# Designing an antibody Fv against Leucine rich repeat containing 20

The target is Leucine rich repeat containing 20: MTTFSQLRELHLEGNFLHRLPSEVSALQHLKAIDLSRNQFQDFPEQLTALPALETINLEENEIVDVPVEKLAAMPALRSINLRFNPLNAEVRVIAPPLIKFDMLMSPEGARAPLP

The starting Fv, with its heavy (HC) and light (LC) chains each numbered sequentially: VH: QVQLQESGPGLVAPSQSLSITCTVSGFSLSRYRVNWVRQPPGKGLEWLGMINYRGDTSYNSALKSRLSISKDNSKSQVFLKMNSLHTDDTARYYCARLHSGYMNYWGQGTTVTVSS VL: DIVLTQSPASLSASVGETVTITCRASGNIDDDLAWYQQKQGKSPQLLVYYADELEDGVPSRFSGSGSGTQYSLKINSLQPDDFGSYYCQHNNDTVTFGGGTKLEIK

In silico complex, binder last:
């Protein structure tokens, strides 16, 4: 049986997730994850331990705070989309000097455009 | 410090409507969701519904037709309305806020008795 | 919808004993389970989240365990302050509580 651990991309967008499935922590080869349009209120910090992860999409969740220092330390991360989350003002101040990759944020209170 | 406090009518007649206000402090309703839970006398906890930071709501399916949750961010207030009351709606009503994915900040609750 | 079945519904025990309360889910909930304590006349208080993570300030004699559909709360060396009711809870698009377990002094 092919193991879950070989997965390179994981698409979980548009669900009612408020917590990352525990199996995701074992995905040593995962390069991209889409968690957009879910109900995360806490940042899923298990993602920061994934060595190959390059792209995180958390657009349209309920995230207030992010672990900026842990994100900055991720070895492969190149892009994180946090648009349309209720991020606190501290994140918006702390992230620019520490984050050297694409970190997408929207203005305070902005809503996602309709398709 | 995070606080929630419920205020309700105490006694309400059957077939009427219930309105309860949850006043919050120590956090912003523009960033956090609030849940409503009730507990009939001598019985367990029953989730009623929630309202998120954007104003989207979700309800207990068995009660959905009678429930309405709304809020006023500027007043730090969340409102629960329940129509068509029955005597078995007698309960203590709580509002609660999420921490670490679960409800660790609860109001004291307010007792509502539905009786003629 | 997920249904949570707690057992036992009530339990009598003495101070110093170790007790275990169980919660069974009607389907796999992937450790997405919390435990609450409610003392007589008080609001519920979170004890455990994510099946086995203790909330800050909760004594280490409380522990949660389990996976899949089967979960337990263990209380070592019961103290007088531990008597009351205990509820498990699962959260997805809605919130579900177990029926509760009343822990009484023997």
């Amino acid at each position: 049986m092919t193991t879950f651990s070989q997965l390179r991309e994981l698409h979980l967008e548009g669900n009612f997730l408020h917590r990352l499935p525990s199996e995701v922590s074992a995905l040593q080869h995962l390069k991209a994850i889409d968690l957009s349009r879910n109900q995360f209120q806490d940042f899923p910090e298990q993602l920061t331990a994934l060595p190959a992860l390059e792209t995180i999409n958390l657009e349209e969740n309920e995230i207030v705070d992010v672990p900026v220092e842990k994100l900055a330390a991720m070895p492969a991360l190149r892009s994180i989309n946090l648009r349309f989350n209720p991020l606190n003002a501290e994140v918006r101040v702390i992230a620019p000097p520490l984050i050297k990759f694409d970190m997408l944020m929207s203005p305070e209170g902005a809503r996602a455009p309709l398709p | 410090q995070v606080q929630l406090q419920e205020s309700g009518p105490g006694l309400v007649a059957p077939s009427q409507s219930l309105s309860i206000t949850c006043t919050v402090s120590g956090f912003s309703l523009s960033r956090y969701r609030v849940n409503w839970v009730r507990q009939p006398p001598g019985k367990g906890l029953e989730w009623l519904g929630m309202i998120n930071y954007r104003g989207d709501t979700s309800y207990n399916s068995a009660l959905k037709s009678r429930l309405s949750i709304s809020k006023d961010n500027s007043k730090s207030q969340v409102f629960l309305k329940m129509n068509s009351l029955h005597t078995d709606d007698t309960a203590r009503y709580y509002c609660a806020r999420l921490h670490s994915g679960y409800m660790n900040y609860w109001g004291q609750g307010t007792t509502v008795t539905v009786s003629s | 919808d997920i249904v949570l079945t707690q057992s036992p519904a009530s339990l009598s025990a003495s101070v110093g004993e170790t007790v275990t309360i169980t919660c069974r889910a009607s389907g796999n909930i992937d450790d997405d389970l919390a435990w609450y304590q409610q003392k007589q006349g008080k609001s519920p208080q979170l004890l455990v989240y994510y099946a086995d993570e203790l909330e800050d300030g909760v004594p280490s004699r409380f522990s949660g365990s389990g996976s899949g559909t089967q979960y337990s709360l263990k209380i070592n060396s019961l103290q007088p302050d531990d008597f009351g009711s205990y509820y498990c809870q699962h959260n997805n698009d809605t919130v579900t509580f177990g029926g509760g377990t009343k822990l009484e002094i023997k």

Every structure and outcome here is a computed view of the interface, not a laboratory measurement.

## Loops on both sides of the interface

What happens when HC S30G in CDR-H1, LC D32S in CDR-L1 and LC Y50V in CDR-L2 are made together? Predicted binding is far weaker. In the starting design, LC D32 hydrogen-bonds to the target's H18 and rests against it, LC Y50 lies against target R19, and HC S30 only grazes target P86. The mutant cannot be placed reliably on the target, and no single replacement can be blamed.

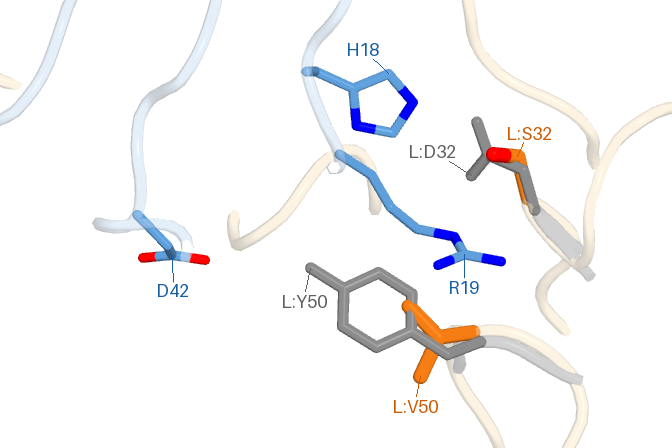
LC Y50V and LC D32S are overlaid on the earlier pose near target H18, R19 and D42, with old side chains gray, new ones orange and target residues blue. Only one of the repeated predictions is pictured each time, with dashes for its possible hydrogen bonds; the text follows the consensus of the predictions, so the two can differ.

Can CDR-H2 trade a ring for a positive charge through HC Y53R? This mutant is expected to be a much weaker binder. The tyrosine sits against target E62 and P86 and hydrogen-bonds to the backbone of target N61 and F84. Arginine might seem a natural partner for the glutamate, yet no dependable pose emerges, suggesting that this spot prefers a flat ring to a long, flexible chain.

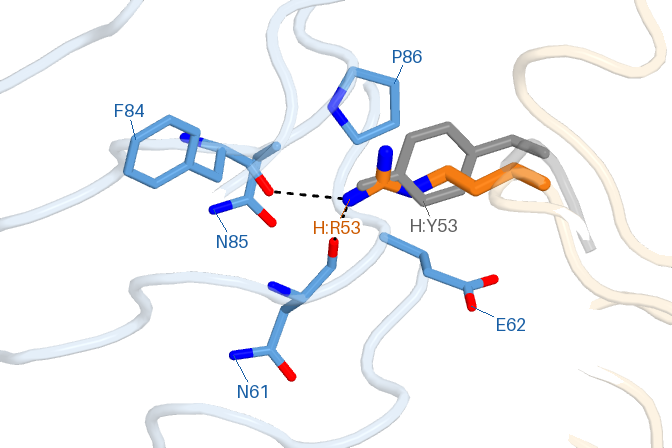
HC Y53R is shown with target N61, E62, F84, N85 and P86.

What does the extra bulk of HC L98W do in CDR-H3? It leaves predicted binding about the same, so the starting design remains the current lead. Leucine's packing against target Q41 gives way to a hydrogen bond from the tryptophan's backbone. HC H99 also gains a hydrogen bond to target D42, and the HC S100 backbone one to target Q41. Added hydrogen bonds need not improve a design.

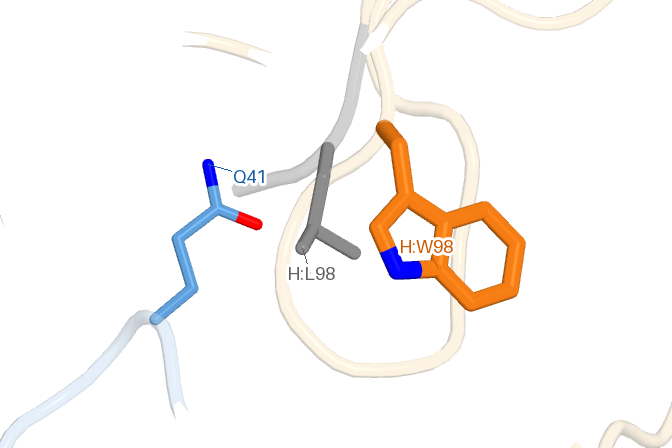
HC L98W is shown beside target Q41.

## CDR-L3 and CDR-H1

How does an aromatic side chain fare in CDR-L3, with LC N92Y? It is predicted to strengthen binding, and the mutant becomes the current lead. Asparagine only brushes target F16, H18 and Q39, whereas tyrosine settles against target F16 and L17. CDR-H3 also gains hydrogen bonds to target Q41 and D42, but similar bonds bring no benefit with HC L98W, so covering the hydrophobic patch is the likelier explanation.

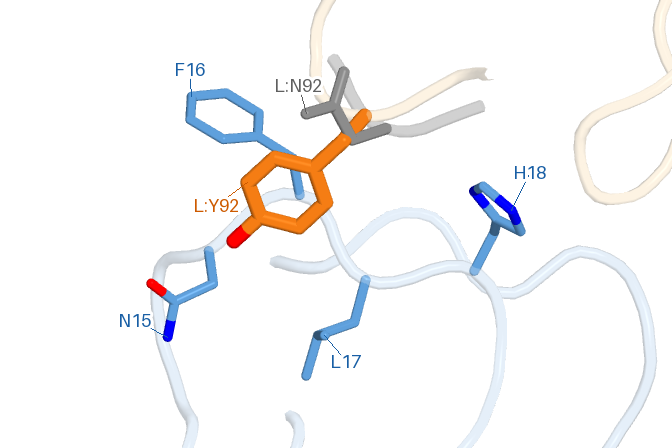
LC N92Y is shown with target N15, F16, L17 and H18.

Do the conservative replacements HC S30A, HC R31K and LC D93E make a difference? Together they are expected to help, and all are carried forward. HC A30 still grazes target P86, and LC E93 still leans on target F16. HC K31 keeps arginine's packing against target V64 and P86 and its hydrogen bonds to the backbone of target P86 and L87, but loses the contact with target N88 and the salt bridge to target E108. These contacts do not explain the gain.

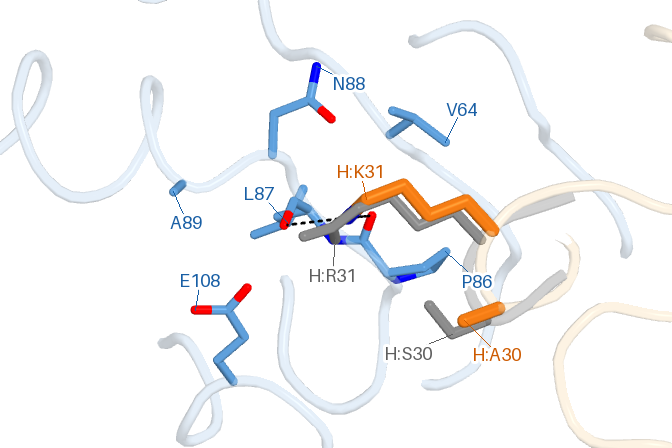
HC R31K and HC S30A are shown with target V64, P86, L87, N88, A89 and E108.

What about another ring in CDR-L3, through LC E93F? The mutant is predicted to bind more weakly. Phenylalanine lies against target F16, as glutamate does, but the contacts around target H18 shift. LC D32 and LC N91 stop packing against it, while the backbones of HC S100 and LC N91 gain hydrogen bonds to it. The ring may disturb its neighbors while adding little itself.

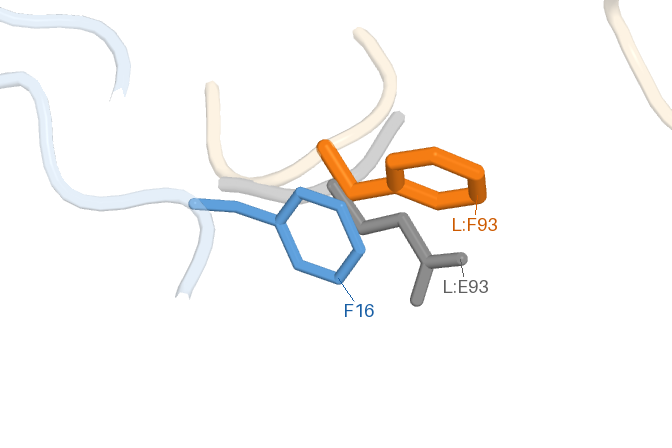
LC E93F is shown beside target F16.

## CDR-H2 and the light-chain loops

What follows from pairing HC Y53F with the reversion LC Y92N? Predicted binding is weaker. HC F53 stays against target E62 and P86 but lacks the hydroxyl to bond with the target backbone. LC N92 gives up the current lead's packing against target F16 and L17 and its hydrogen bond to the F16 backbone. CDR-L1 also loses bonds to target S22 and packing against target H18. Undoing an earlier gain could be enough to account for this, so the effect of HC Y53F stays uncertain.

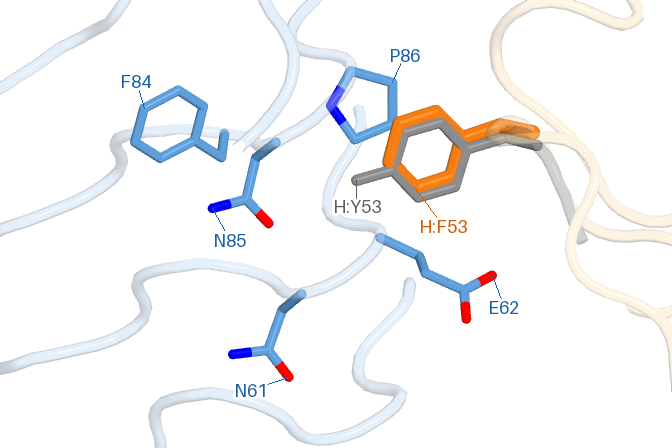
HC Y53F is shown with target N61, E62, F84, N85 and P86.

How does the design respond to HC N52Q in CDR-H2 plus LC D30P in CDR-L1? The pair is expected to hurt badly. HC position 52 makes only glancing contact with either side chain. LC P30 keeps a backbone hydrogen bond to target R19 and removes a negative charge near target E23, but forfeits aspartate's hydrogen bonds to the side chain and backbone of target S22. That loss, or proline's rigidity, is a plausible cause, though neither replacement is tested alone.

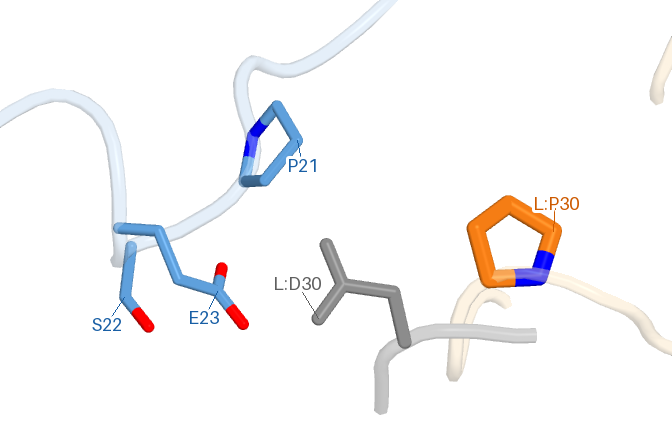
LC D30P is shown with target P21, S22 and E23.

What does a smaller ring do in CDR-H2, with HC Y53H? Predicted binding is essentially unchanged, and the current lead keeps its tyrosine. Histidine loses the hydrogen bonds to the backbone of target N61 and F84 but still rests on target E62 and P86, while HC R54 comes close to the like-charged target R111. Ring packing seems to matter more here than the hydroxyl.

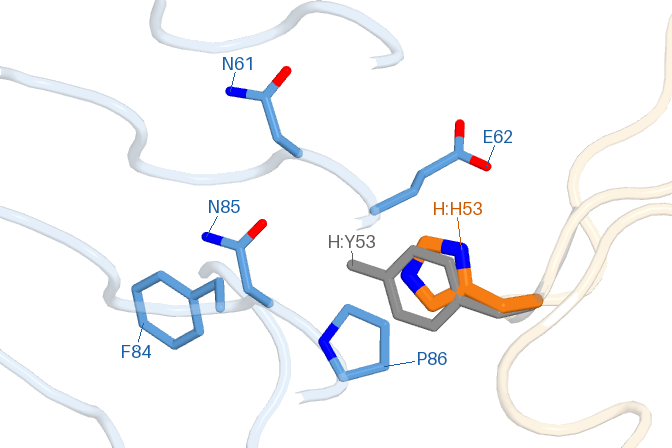
HC Y53H is shown with target N61, E62, F84, N85 and P86.

And what if CDR-L3 loses a hydroxyl, through LC Y92F? This is predicted to weaken binding. Phenylalanine still meets target F16 but neither bonds to its backbone nor packs against target L17, and LC D32 loses its packing against target H18. At this position the hydroxyl probably helps seat the ring.

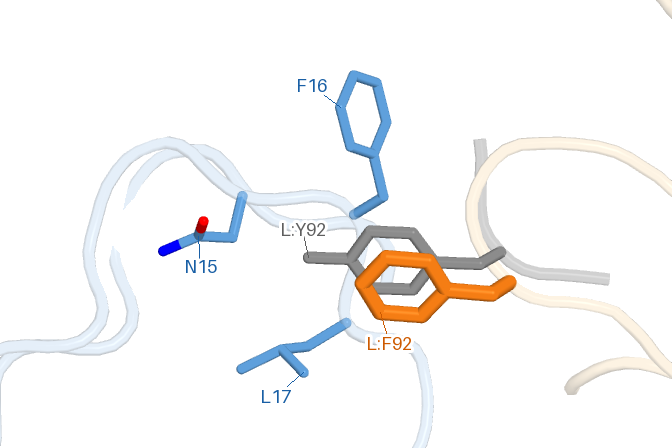
LC Y92F is shown with target N15, F16 and L17.

What comes of combining HC Y53H, LC Y50L and the CDR-L3 replacement LC N91K? The mutant is predicted to bind far more weakly. LC position 50 moves from target R19 to E45, and LC position 91 leaves target H18 to skim D42. HC H53 lies against target V64 and P86, without tyrosine's hydrogen bonds. Although LC D30 gains a salt bridge to target R19, packing is lost between HC H99 and target D42 and between LC Y92 and target L17. The whole Fv appears to have shifted.

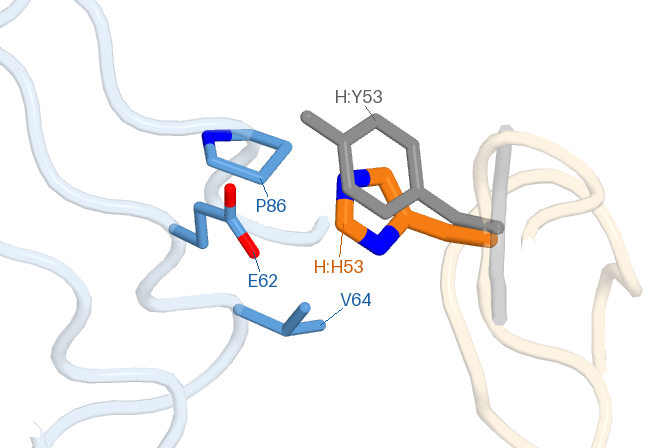
HC Y53H is shown with target E62, V64 and P86, with the old binder overlaid on the new pose.

How do HC Y53H and LC N91K fare by themselves? This mutant is predicted to bind more tightly and becomes the current lead. LC K91 lies against target H18, as asparagine does, and adds a hydrogen bond to target Q39. HC H53 keeps the packing against target E62 and P86, HC R54 gains packing against target E60, and HC H99 loses it against target D42.

Since HC Y53H alone is neutral, the gain probably comes from lysine's longer reach, at least alongside histidine. The previous mutant differs only by LC Y50L, which implicates that replacement in its large drop and suggests that the tyrosine against target R19 steadies the pose.

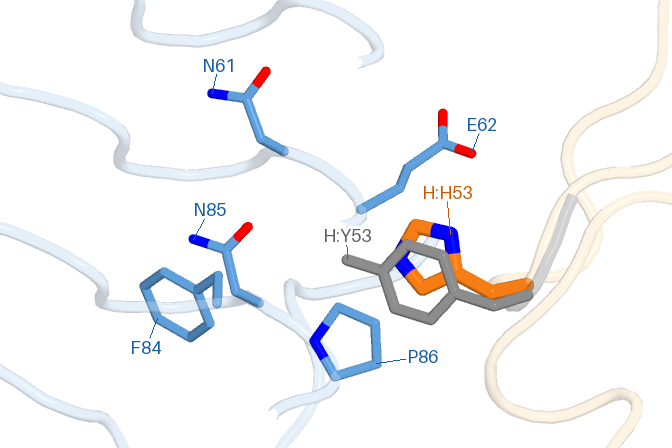
HC Y53H is shown among target N61, E62, F84, N85 and P86.

## Charged and polar contacts across the site

What happens when HC R54L removes a charge from CDR-H2? It is expected neither to help nor to hurt, and arginine stays. The packing and salt bridge with target E60 disappear, but leucine rests against target R111 and hydrogen-bonds to it through its own backbone. One set of contacts may offset the other.

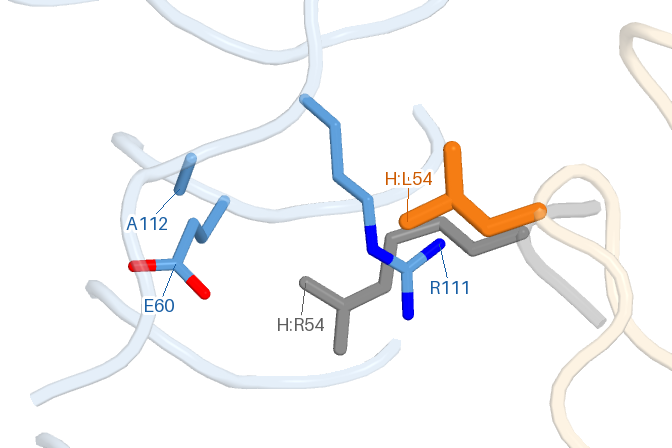
HC R54L is shown with target E60, R111 and A112.

And when HC S100E adds a charge to CDR-H3? The result is expected to be a weaker binder. Serine hydrogen-bonds to target D42 and, through its backbone, to target Q41. Glutamate keeps the latter bond, presses against target H18, Q41 and D42, and bonds to the backbone of the last two. However, it places a negative charge beside target D42, and that repulsion probably outweighs the extra contact.

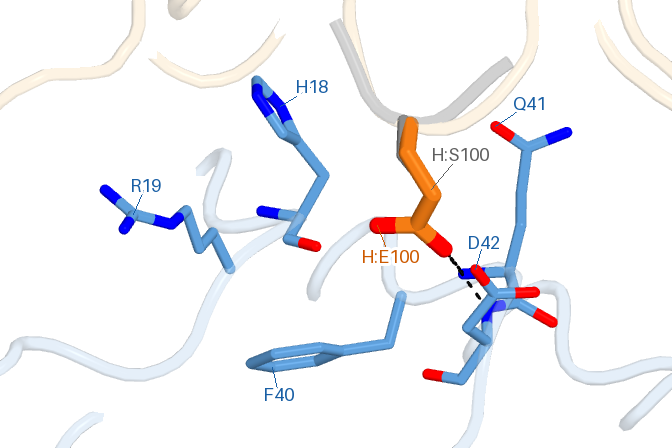
HC S100E is shown with target H18, R19, F40, Q41 and D42.

What is the effect of HC K31M together with LC D32S? Predicted binding is much weaker. In the current lead, the lysine lies against target V64 and P86 and bonds to the backbone of target P86 and L87, while the aspartate bonds to target H18. The mutant has no trustworthy pose for comparison. Both mutants carrying LC D32S end this way, which casts suspicion on it without isolating it.

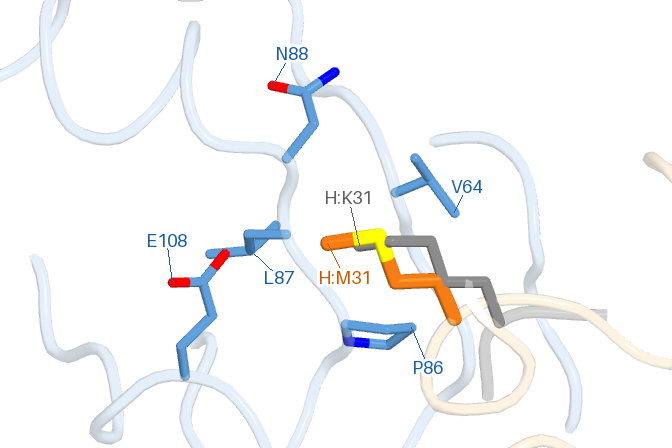
HC K31M is shown with target V64, P86, L87, N88 and E108.

What if each light-chain loop changes, through LC D30N, LC Y50F and LC Y92E? The combination is predicted to weaken binding greatly. LC N30 keeps its backbone bond to target R19 and removes the like charge near target E23, but loses the bond to target S22. LC F50 still lies against target R19. LC E92 only skims target F16, where tyrosine packs, and HC R54 loses its packing against target E60. A charge facing the hydrophobic patch is a likely contributor, though the effects cannot be separated.

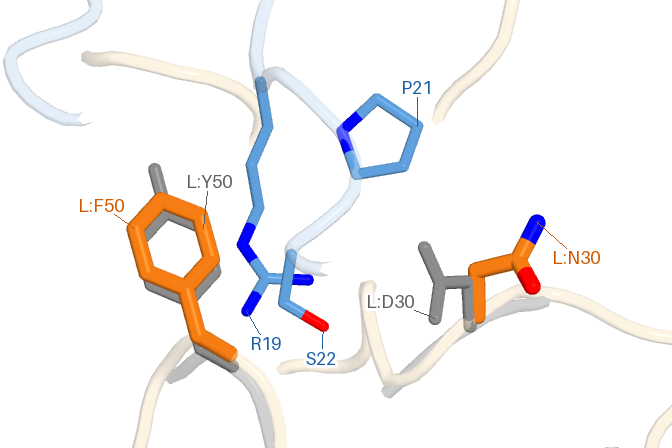
LC D30N and LC Y50F are shown with target R19, P21 and S22.

## The whole interface

The best design overall carries HC S30A, R31K and Y53H with LC N91K, N92Y and D93E, and is predicted to bind far more tightly than the starting Fv.

Its sequence is: VH: QVQLQESGPGLVAPSQSLSITCTVSGFSLAKYRVNWVRQPPGKGLEWLGMINHRGDTSYNSALKSRLSISKDNSKSQVFLKMNSLHTDDTARYYCARLHSGYMNYWGQGTTVTVSS VL: DIVLTQSPASLSASVGETVTITCRASGNIDDDLAWYQQKQGKSPQLLVYYADELEDGVPSRFSGSGSGTQYSLKINSLQPDDFGSYYCQHKYETVTFGGGTKLEIK

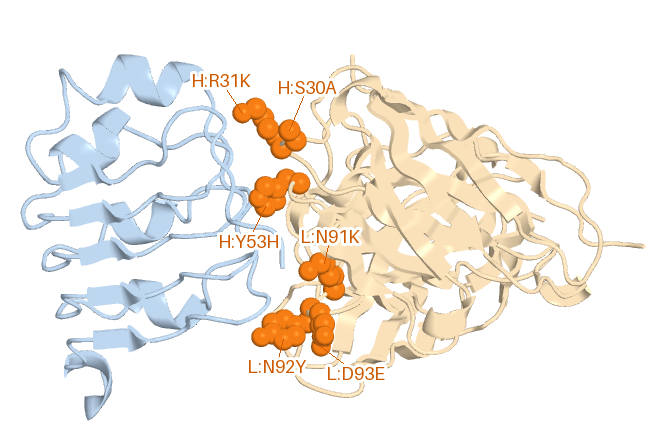
The final complex is shown with the target pale blue, the binder pale orange and side chains that differ from the start as orange spheres.

On the light chain, the predictions favor tyrosine at position 92 against target F16, tyrosine at 50 against target R19, and lysine at 91 reaching target H18 and Q39. They also support keeping the aspartates at LC 30 and 32, which bond to target S22 and H18, though that evidence comes only from combined replacements.

On the heavy chain, they favor a tyrosine or histidine ring at position 53 against target E62 and P86, a lysine or arginine at 31 bonding to the backbone of target P86 and L87, and a small polar side chain at 100 near target D42. HC R33, never varied, supplies a salt bridge to target E62, while HC 54 and 98 each tolerate the replacement tried.

The predictions argue against arginine at HC 53, an acid at HC 100, leucine at LC 50, and phenylalanine at LC 92 or 93.